Scientist: The target is a cupin domain-containing protein from Bacteroidota, and the binder is an antibody Fv. What are the sequences?

Colleague: Here are both, with each antibody chain numbered sequentially from its first residue.
Target: MNLSDIITVADKAVTAKNVLKATGTVTLLQIKKGGILNHHQSQTDAMLVLLSGKAVYEEAERTVVLTKIHDFVQIPAKVTHWVVGDEQSLLLLIQ
Starting antibody: VH: QVQLQQSGPGLVKPSGTLSLTCAVSGASITSDTRYSWVRQSPGRGLEWIGGIFYNGFSLYSPSLKSRVTMSVDQPKNQFSLHLTSVTAADTAVYYCARKYQGSEYWGQGTLVTVSS VL: DIQLTQSPSSLSVSVGDRVTITCRASQAILDVIAWYQQKPGKAPKLLLYAADKLQSGVPSRFSGSGSGTDFTLTISSLQPEDFATYYCQHFGPNYFFGGGTKVEIK

In silico complex, binder last:
């Protein structure tokens, strides 16, 4: 998924779309090439956004390759997942 | 109906390179899928060799990573395995596999014998 | 590296028996484990994933349990088609297989 795809019609001077409702923690992640954020669970719904680089998000039922700036994945609470850096990557975790 | 069709030589000389290709039909190689190679021998059972994603990013088994490379050819809808410096210990049945949304599809298997 | 130790390595059983196979991981892996069935000359077939989730088309006599390091595959009433070798697998960033459990006719 990509944030630029969420607003597809821009006929208005301003358009706003909610993409996450959270309790207000935002974490900046740097994952080096080949770095692994090993399997764990988020306690709340979260969103992971690629700011630079390339990474792969996986869980039991999904693989999401993040290759373009603003690519993102929504992470359901209590679902086990892991992230691997293809390149040195900078990501924003919103939870 | 996704199908994985394997191809490549079944006999490789010691110190040579084992090369196999897996052709995917019924689905495109895309960003939501992991592709893997797995081998099986009587002495070691099932052994994951590595995985590859649509953009060429690869993960390799720690025990094999010094000798293994993988590649993807998106236009041909294929992915490939190369294992160098082979010995008799690399004699095995080799499988390719596709994991998508919890479902798995496997190739037919290729017996590769390393022998003079 | 994660090592998976299956026990037993083989079982001799009869149709109708309850079969239990265990898999122990060398470190905690949450629920990131799958179970496969393999018959001679065929590719492995996924039975369960995420410790206890049944793959589509797999009979309900197969079930899984466990978390952390200790996991179990159970066949509630063995059928003739269930004689096979069973493998556990960790499917994190790298995959690791257990050594297998051969289920044979008594």
């Amino acid at each position: 998924m990509n944030l630029s795809d969420i607003i597809t019609v821009a006929d208005k001077a301003v358009t706003a779309k909610n993409v996450l409702k959270a309790t207000g923690t935002v974490t900046l992640l740097q994952i080096k090439k080949g770095g692994i954020l090993n399997h764990h669970q988020s306690q709340t719904d979260a969103m992971l956004v690629l700011l630079s680089g390339k990474a792969v998000y996986e869980e039991a039922e999904r693989t999401v390759v993040l290759t373009k700036i603003h690519d993102f994945v929504q992470i359901p609470a209590k679902v086990t997942h892991w992230v691997v850096g293809d390149e040195q990557s900078l990501l924003l975790l919103i939870q | 109906q996704v199908q994985l069709q394997q191809s490549g030589p079944g006999l490789v000389k010691p110190s040579g390179t084992l090369s196999l290709t897996c052709a995917v039909s019924g689905a495109s190689i895309t960003s939501d899928t992991r592709y893997s190679w797995v081998r099986q021998s009587p002495g070691r059972g099932l052994e994951w060799i590595g995985g590859i994603f649509y953009n060429g990013f690869s993960l390799y088994s720690p025990s094999l990573k010094s000798r293994v490379t993988m590649s993807v050819d998106q236009p041909k809808n294929q992915f490939s395995l190369h294992l160098t410096s082979v010995t008799a210990a690399d004699t095995a049945v080799y499988y390719c596999a596709r994991k998508y949304q919890g479902s798995e599809y496997w190739g037919q298997g290729t017996l590769v014998t390393v022998s003079s | 590296d994660i090592q998976l130790t299956q026990s037993p390595s083989s079982l001799s059983v009869s149709v109708g028996d309850r079969v239990t196979i265990t898999c122990r991981a060398s470190q905690a892996i949450l629920d990131v484990i799958a179970w496969y069935q393999q018959k001679p000359g065929k590719a492995p077939k996924l039975l369960l994933y995420a410790a206890d989730k049944l793959q589509s088309g797999v009979p309900s006599r197969f079930s899984g349990s466990g978390s952390g390091t200790d996991f179990t595959l159970t066949i509630s009433s063995l059928q003739p088609e269930d004689f096979a070798t069973y493998y556990c697998q960790h499917f994190g960033p790298n995959y690791f297989f257990g050594g297998g459990t051969k289920v044979e006719i008594k």

Scientist: What does the site look like?

Colleague: On the target's strands, I36, V56, V65, W82 and V84 form a greasy surface, with charged E58, E61 and R62 nearby. Loops add H39, H40, A60, T67, T80 and D86. In the starting model, heavy-chain F53 and F57 cover the valines, heavy-chain R34 forms a salt bridge with the target's E58, and the light chain covers H39, T80 and W82. All structures here are computed models, and every verdict on binding comes from computed interface scores, not experiments.

Scientist: The first step has two mutations: heavy-chain Y to N at position 54 and light-chain V to I at position 32. Y54 packs on the target's V65 and T67 and hydrogen-bonds to T67; V32 packs on H39, T80 and W82. What happens?

Colleague: Predicted binding is unchanged, so the start remains the best design so far. N54 only grazes V65, and I32 keeps T80 and W82 but loses H39. Heavy-chain D32 gains contacts with V64 and V65, which may offset the losses.

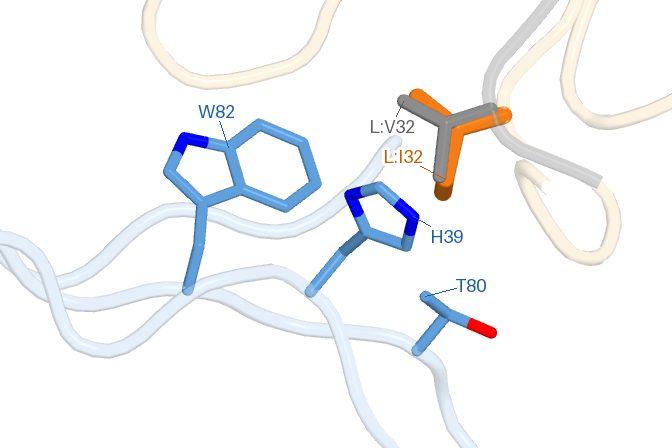
Light-chain V to I at position 32, with the target's H39, T80 and W82; the old side chain is gray, the new one orange and the target blue. These views use one predicted model apiece and draw its polar contacts as dashes; the description keeps to bonds found in a majority of the models.

Scientist: Next come heavy-chain F to Y at position 53 and light-chain G to N at position 92. F53 packs on the target's V56, E58, T63 and V65, while G92 only brushes W82.

Colleague: This pair is predicted to impair binding and is dropped. Y53 keeps every contact and adds a hydrogen bond to E58, and N92 packs on H39. However, heavy-chain Y54 loses T67 and light-chain F91 loses A60. Those losses may outweigh the gains.

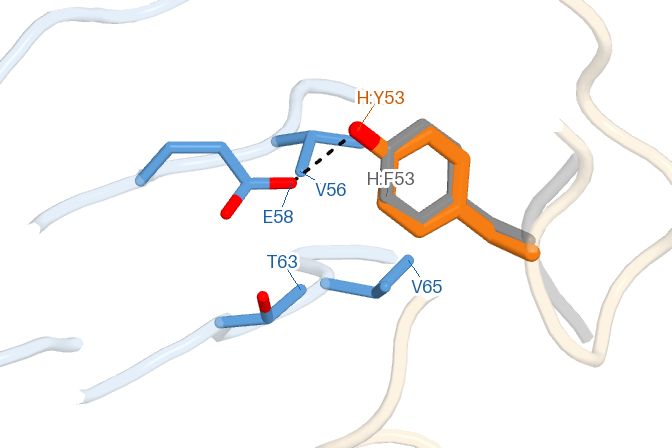
Heavy-chain F to Y at position 53, with the target's V56, E58, T63 and V65.

Scientist: Now heavy-chain G to S at position 102, which lies lightly against the target's A60 and E61, and light-chain L to N at position 30, where leucine packs on H39, H40 and T80.

Colleague: The pair is predicted to be tolerated, with no real change, so the best design so far stays. S102 touches as little as glycine did. N30 gives up H40 but hydrogen-bonds to H39, and heavy-chain K99 gains a hydrogen bond to the backbone of A60. Polar contacts probably make up for the lost greasy one.

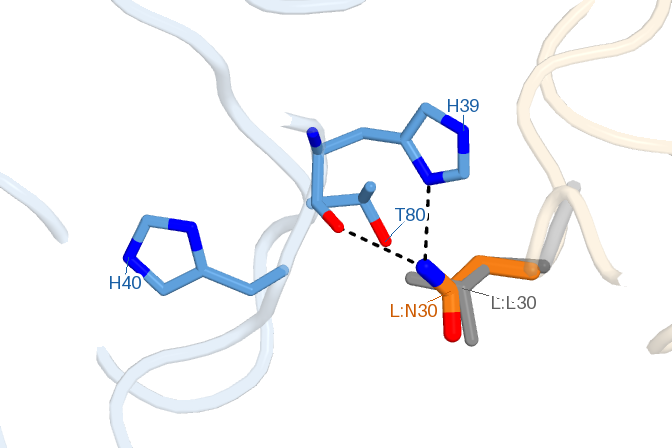
Light-chain L to N at position 30, with the target's H39, H40 and T80.

Scientist: This step is all heavy-chain: T to S at position 33 and Q to G at position 101. T33 has slight contact with the target's T63, and Q101 with E61.

Colleague: Predicted binding is improved, and both mutations are carried forward. The new residues still make only slight contacts, G101 now reaching A60 too. K99 again gains its bond to the A60 backbone, but the same gain came with no improvement a step earlier, so the contacts don't settle the reason.

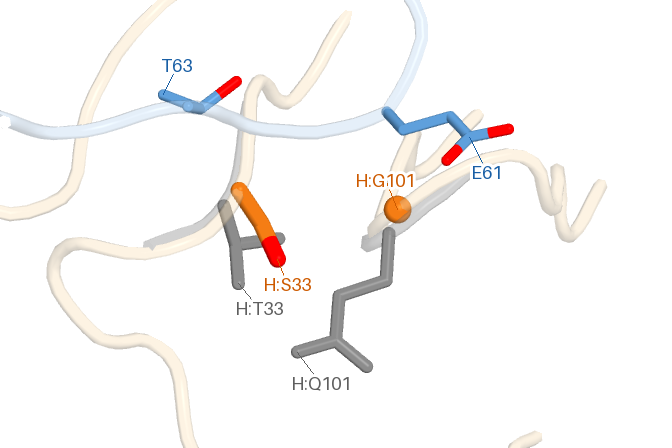
Heavy-chain T to S at position 33 and Q to G at position 101, with the target's E61 and T63.

Scientist: On that background, what of heavy-chain G to A at position 102, again beside the target's A60 and E61, with light-chain N to F at position 94, where asparagine has no steady contact?

Colleague: The combination is predicted to be advantageous and becomes the best design so far. A102 changes little at the interface, while F94 packs on the target's I36. A greasy ring against isoleucine is a plausible source of the gain, though the two mutations aren't tested apart.

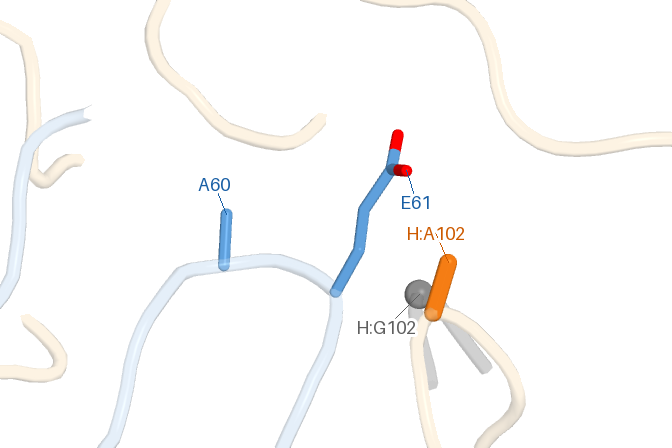
Heavy-chain G to A at position 102, with the target's A60 and E61.

Scientist: Then heavy-chain K to L at position 99 and light-chain P to S at position 93. K99 hydrogen-bonds to the backbone of the target's A60; P93 packs on I36, W82 and V84.

Colleague: Together they are predicted to be severely damaging, and neither is kept. L99 has no steady contact, and S93 holds only I36. Heavy-chain Y100 gains E61 and R62, but that doesn't rescue the design. Leucine's side chain can't hydrogen-bond, and serine is smaller and more polar than proline, so both changes may hurt.

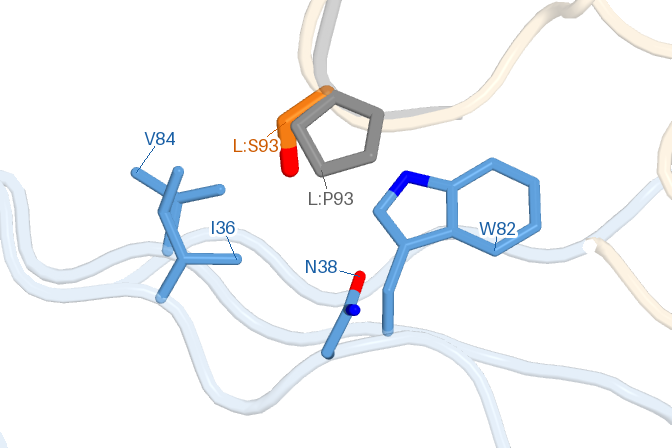
Light-chain P to S at position 93, with the target's I36, N38, W82 and V84.

Scientist: How about heavy-chain D to W at position 32, near the target's T63, with light-chain L to F at position 30, over H39, H40 and T80?

Colleague: This design is predicted to bind more weakly, so the best design so far stands. W32 still just grazes T63. F30 keeps its three partners and adds Q41, and heavy-chain L59 packs on V84. The contacts grow, so they don't explain the decline.

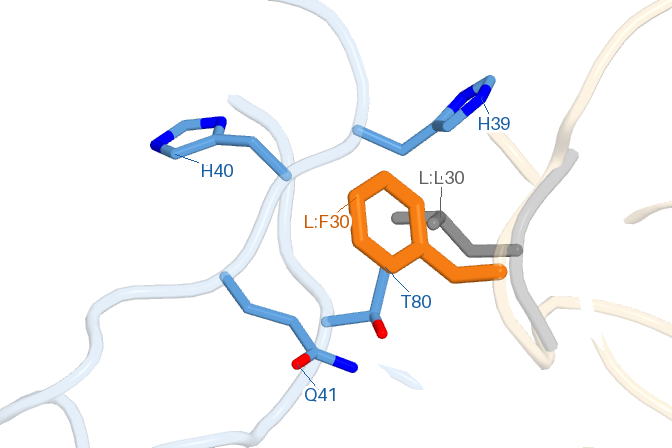
Light-chain L to F at position 30, with the target's H39, H40, Q41 and T80.

Scientist: Next, heavy-chain G to N at position 101, close to the target's A60, E61 and R62, and light-chain V to F at position 32, which packs on H39, T80 and W82.

Colleague: Predicted binding is sharply reduced, and the pair is rejected. N101 adds nothing firm. F32 gains E59, but light-chain A28 loses its backbone hydrogen bond to H39, F91 loses W82 and P93 loses V84. The larger ring may be crowding its neighbors.

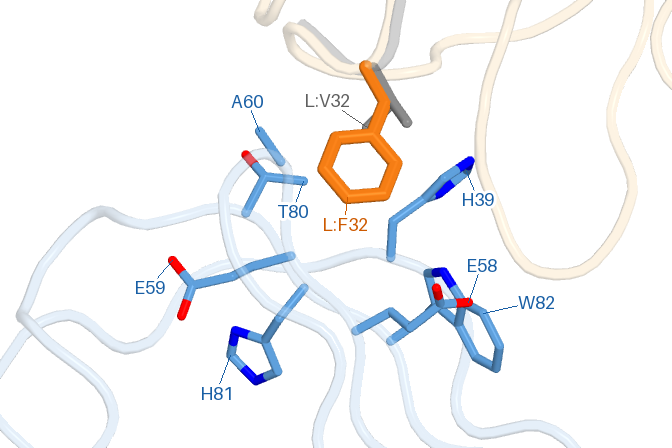
Light-chain V to F at position 32, with the target's H39, E58, E59, A60, T80, H81 and W82.

Scientist: Two heavy-chain mutations now: S to R at position 33, which skims the target's T63, and F to V at position 53, over V56, E58, T63 and V65.

Colleague: They are predicted to impair binding badly, and the design reverts. V53 packs only on V65, and R33 makes just slight contact with E61 and T63. Heavy-chain S31 loses V65, and Y54 loses its hydrogen bond to T67. Valine is probably too small to cover what phenylalanine covers.

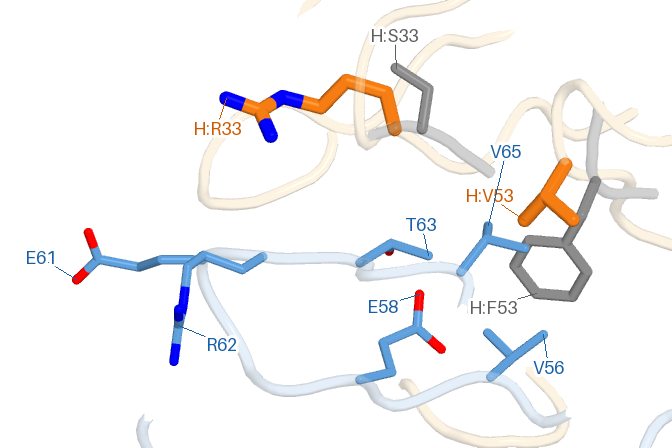
Heavy-chain S to R at position 33 and F to V at position 53, with the target's V56, E58, E61, R62, T63 and V65.

Scientist: And heavy-chain F to H at position 57, which packs on the target's V56, V84 and D86, alongside light-chain P to M at position 93, over I36, W82 and V84?

Colleague: The result is predicted to bind far more weakly, so nothing is carried forward. H57 gains a hydrogen bond to D86 but leaves both valines, and M93 leaves W82. Heavy-chain S31, Y54 and light-chain F94 lose contacts too. Histidine is more polar than phenylalanine, a likely poor match for valines.

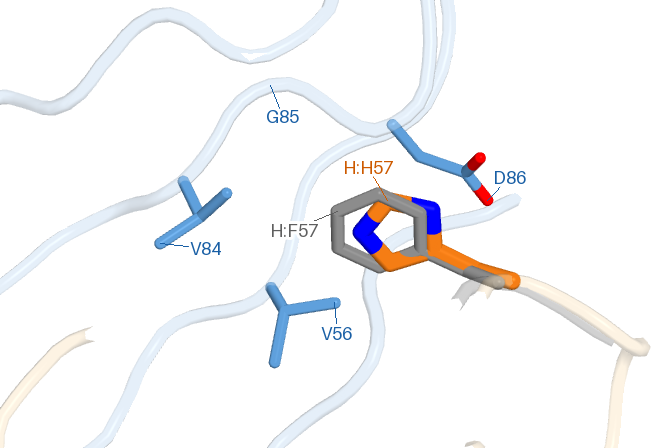
Heavy-chain F to H at position 57, with the target's V56, V84, G85 and D86.

Scientist: Both mutations are in the light chain here: V to A at position 32, over the target's H39, T80 and W82, and F to Y at position 91, over A60 and W82.

Colleague: The pair is predicted to improve binding, and both join the best design so far. A32 keeps only a faint touch on H39. Y91 keeps its packing and makes a backbone hydrogen bond to H39, where H90 now packs as well. A28 and I29 let go of H39. The new hold on H39 may compensate, but neither mutation can be credited alone.

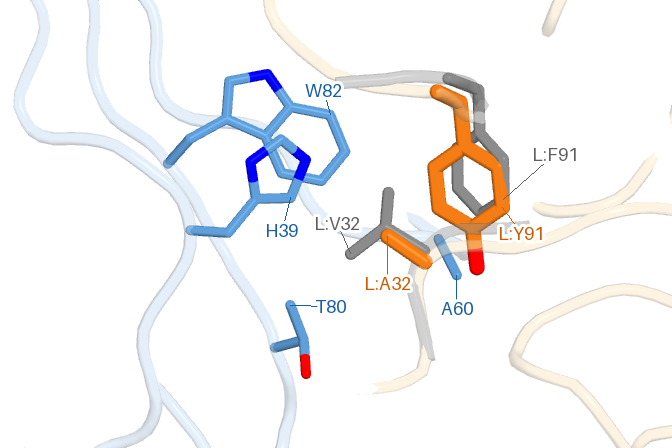
Light-chain V to A at position 32 and F to Y at position 91, with the target's H39, A60, T80 and W82.

Scientist: With those in place, take light-chain L to F at position 30 again, now with light-chain Y to F at position 49. Y49 packs on the target's A60 and E61 and hydrogen-bonds to E61.

Colleague: The mutations are predicted to be damaging and are left out. F30 again adds Q41, and heavy-chain F57 gains G85. F49 keeps only its packing on E61. Phenylalanine lacks tyrosine's hydroxyl, so losing the polar link to E61 is a likely cost.

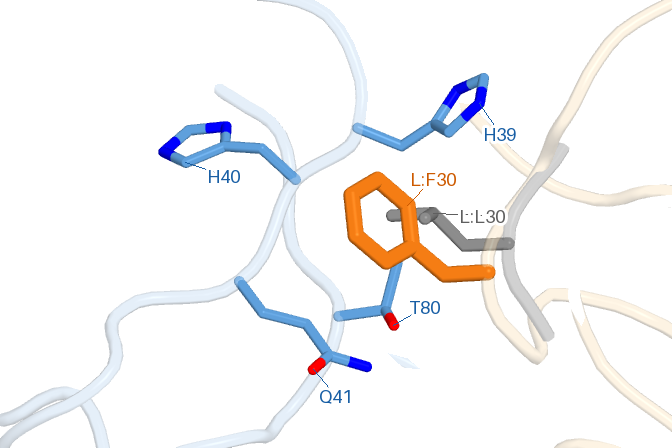
Light-chain L to F at position 30, with the target's H39, H40, Q41 and T80.

Scientist: What about heavy-chain F to L at position 57, over the target's V56, V84 and D86, and heavy-chain G to K at position 101, by A60, E61 and R62?

Colleague: Predicted binding is reduced, and the best design so far is unaltered. L57 loses V84, while K101 makes no firm contact. Heavy-chain Y54 loses its hydrogen bond to T67, and light-chain Y91 its backbone bond to H39. Leucine lacks the broad flat ring, which may weaken the cover over the valines.

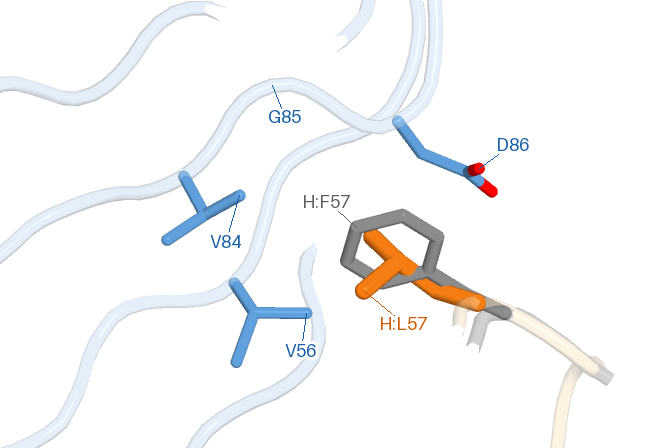
Heavy-chain F to L at position 57, with the target's V56, V84, G85 and D86.

Scientist: The same F to L at heavy-chain position 57 returns, paired with light-chain L to F at position 30, the residue over H39, H40 and T80.

Colleague: Again the design is predicted to bind more weakly, and it isn't adopted. This time L57 keeps V56, V84 and D86, and F30 adds Q41. The losses are elsewhere: heavy-chain S31 to V65, Y54 to T67 by hydrogen bond, and light-chain Y49 to A60. Those may account for the drop.

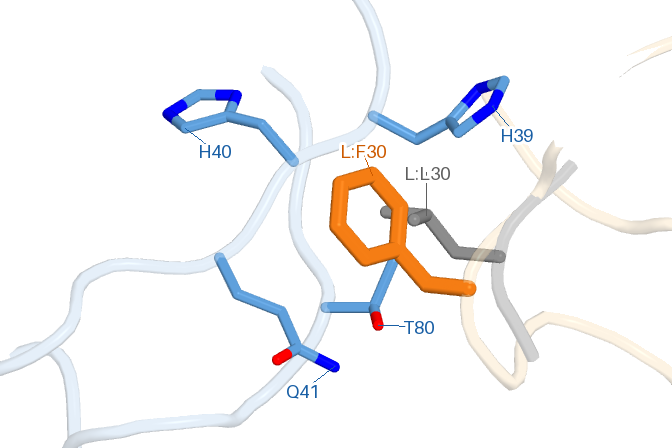
Light-chain L to F at position 30, with the target's H39, H40, Q41 and T80.

Scientist: Next are heavy-chain F to L at position 53, over the target's V56, E58, T63 and V65, and light-chain D to E at position 31, which hydrogen-bonds to T80.

Colleague: This step is predicted to be highly damaging, so both are discarded. L53 packs on V56 alone. E31 loses T80 and skims Q41, although light-chain L30 gains a backbone bond to T80. Heavy-chain S31, Y54 and light-chain Y91 each lose a hydrogen bond. Glutamate keeps the charge but is longer, so it may fit poorly here.

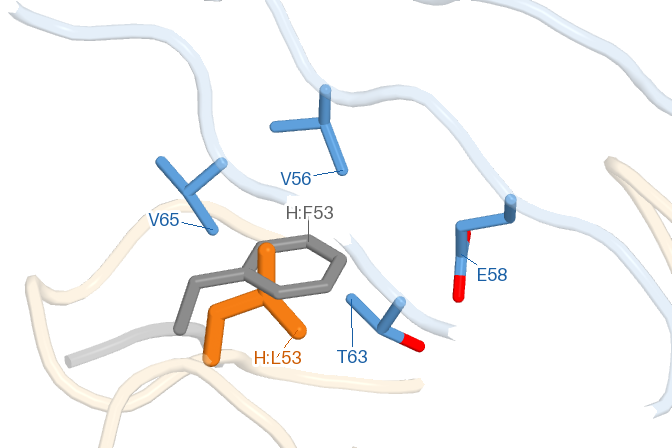
Heavy-chain F to L at position 53, with the target's V56, E58, T63 and V65.

Scientist: Position 31 of the light chain changes again, D to T, with light-chain K to P at position 53, where lysine lightly touches the target's E61.

Colleague: The pair is predicted to impair binding, and the previous design holds. T31 only grazes T80, P53 touches nothing steadily, and light-chain L30 loses T80. Heavy-chain A102 does gain E61. Losing aspartate's hydrogen bond to T80 is the likeliest cost.

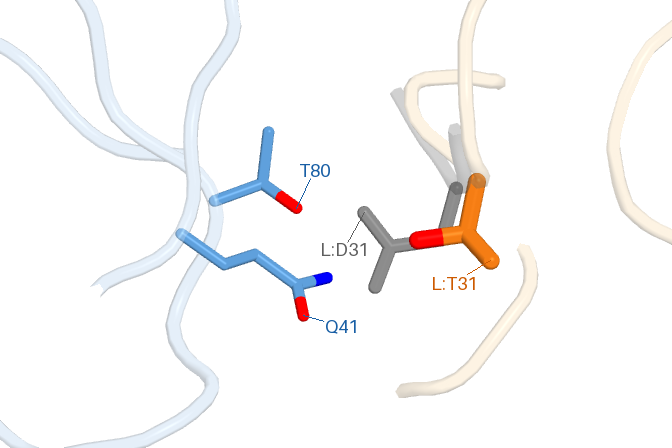
Light-chain D to T at position 31, with the target's Q41 and T80.

Scientist: Consider light-chain L to Y at position 30, over H39, H40 and T80, and light-chain Y back to F at position 91, which packs on A60 and W82 and has the backbone bond to H39.

Colleague: Predicted binding is reduced, so Y91 and L30 both stay. Y30 adds Q41. F91 keeps its packing but loses the backbone bond to H39, which may contribute to the drop.

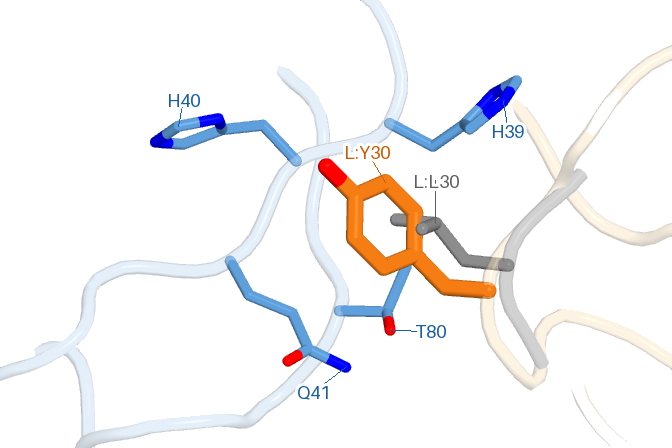
Light-chain L to Y at position 30, with the target's H39, H40, Q41 and T80.

Scientist: And heavy-chain S to Y at position 33, by the target's T63, with heavy-chain Y to I at position 54, which packs on V65 and T67 and hydrogen-bonds to T67?

Colleague: The mutations are predicted to be damaging, and neither is taken up. Y33 and I54 both lack steady contacts. Heavy-chain Y100 gains R62 and T63, but S31 and F53 lose V65. Isoleucine can't replace tyrosine's hydrogen bond to T67, a probable part of the cost.

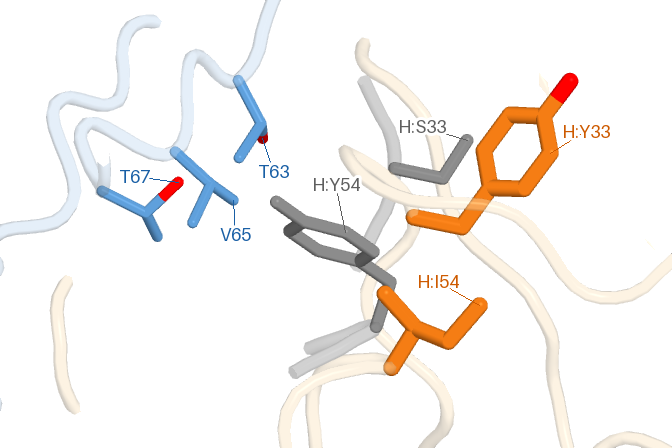
Heavy-chain S to Y at position 33 and Y to I at position 54, with the target's T63, V65 and T67.

Scientist: So which design stands at the end?

Colleague: The one carrying heavy-chain S33, G101 and A102 and light-chain A32, Y91 and F94. It is predicted to bind much more tightly than the start.
Final antibody: VH: QVQLQQSGPGLVKPSGTLSLTCAVSGASITSDSRYSWVRQSPGRGLEWIGGIFYNGFSLYSPSLKSRVTMSVDQPKNQFSLHLTSVTAADTAVYYCARKYGASEYWGQGTLVTVSS VL: DIQLTQSPSSLSVSVGDRVTITCRASQAILDAIAWYQQKPGKAPKLLLYAADKLQSGVPSRFSGSGSGTDFTLTISSLQPEDFATYYCQHYGPFYFFGGGTKVEIK

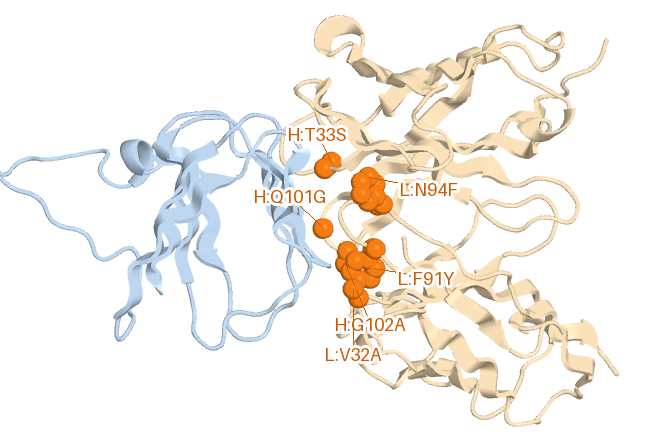
The whole final complex, with the target pale blue, the antibody pale orange, and side chains that differ from the start as orange spheres.

Scientist: What does this target want from a binder?

Colleague: The predictions favor broad aromatic cover over the target's valines, from phenylalanine at heavy-chain 53 and 57. Every replacement there does worse, though always alongside another mutation. Heavy-chain R34, which is never varied, keeps its salt bridge with E58.

In the light chain, they favor aspartate at 31 for T80, proline at 93 for I36, W82 and V84, and tyrosine at 49 for E61. At 30, leucine is a good choice: asparagine is tolerated, but phenylalanine and tyrosine accompany weaker predictions each time despite touching more. At 32, a small residue looks safer than phenylalanine. Y91 and F94 sit in improved designs, but their separate effects are unknown.

In the heavy chain, K99 is worth keeping for the A60 backbone, and small residues at 33, 101 and 102 suit the close approach. Position 54 is less clear, since asparagine is tolerated while isoleucine appears in a weaker design. What to avoid is trimming the aromatic cover, crowding the H39 side with large rings, or counting an added contact as a gain without checking what its neighbors lose.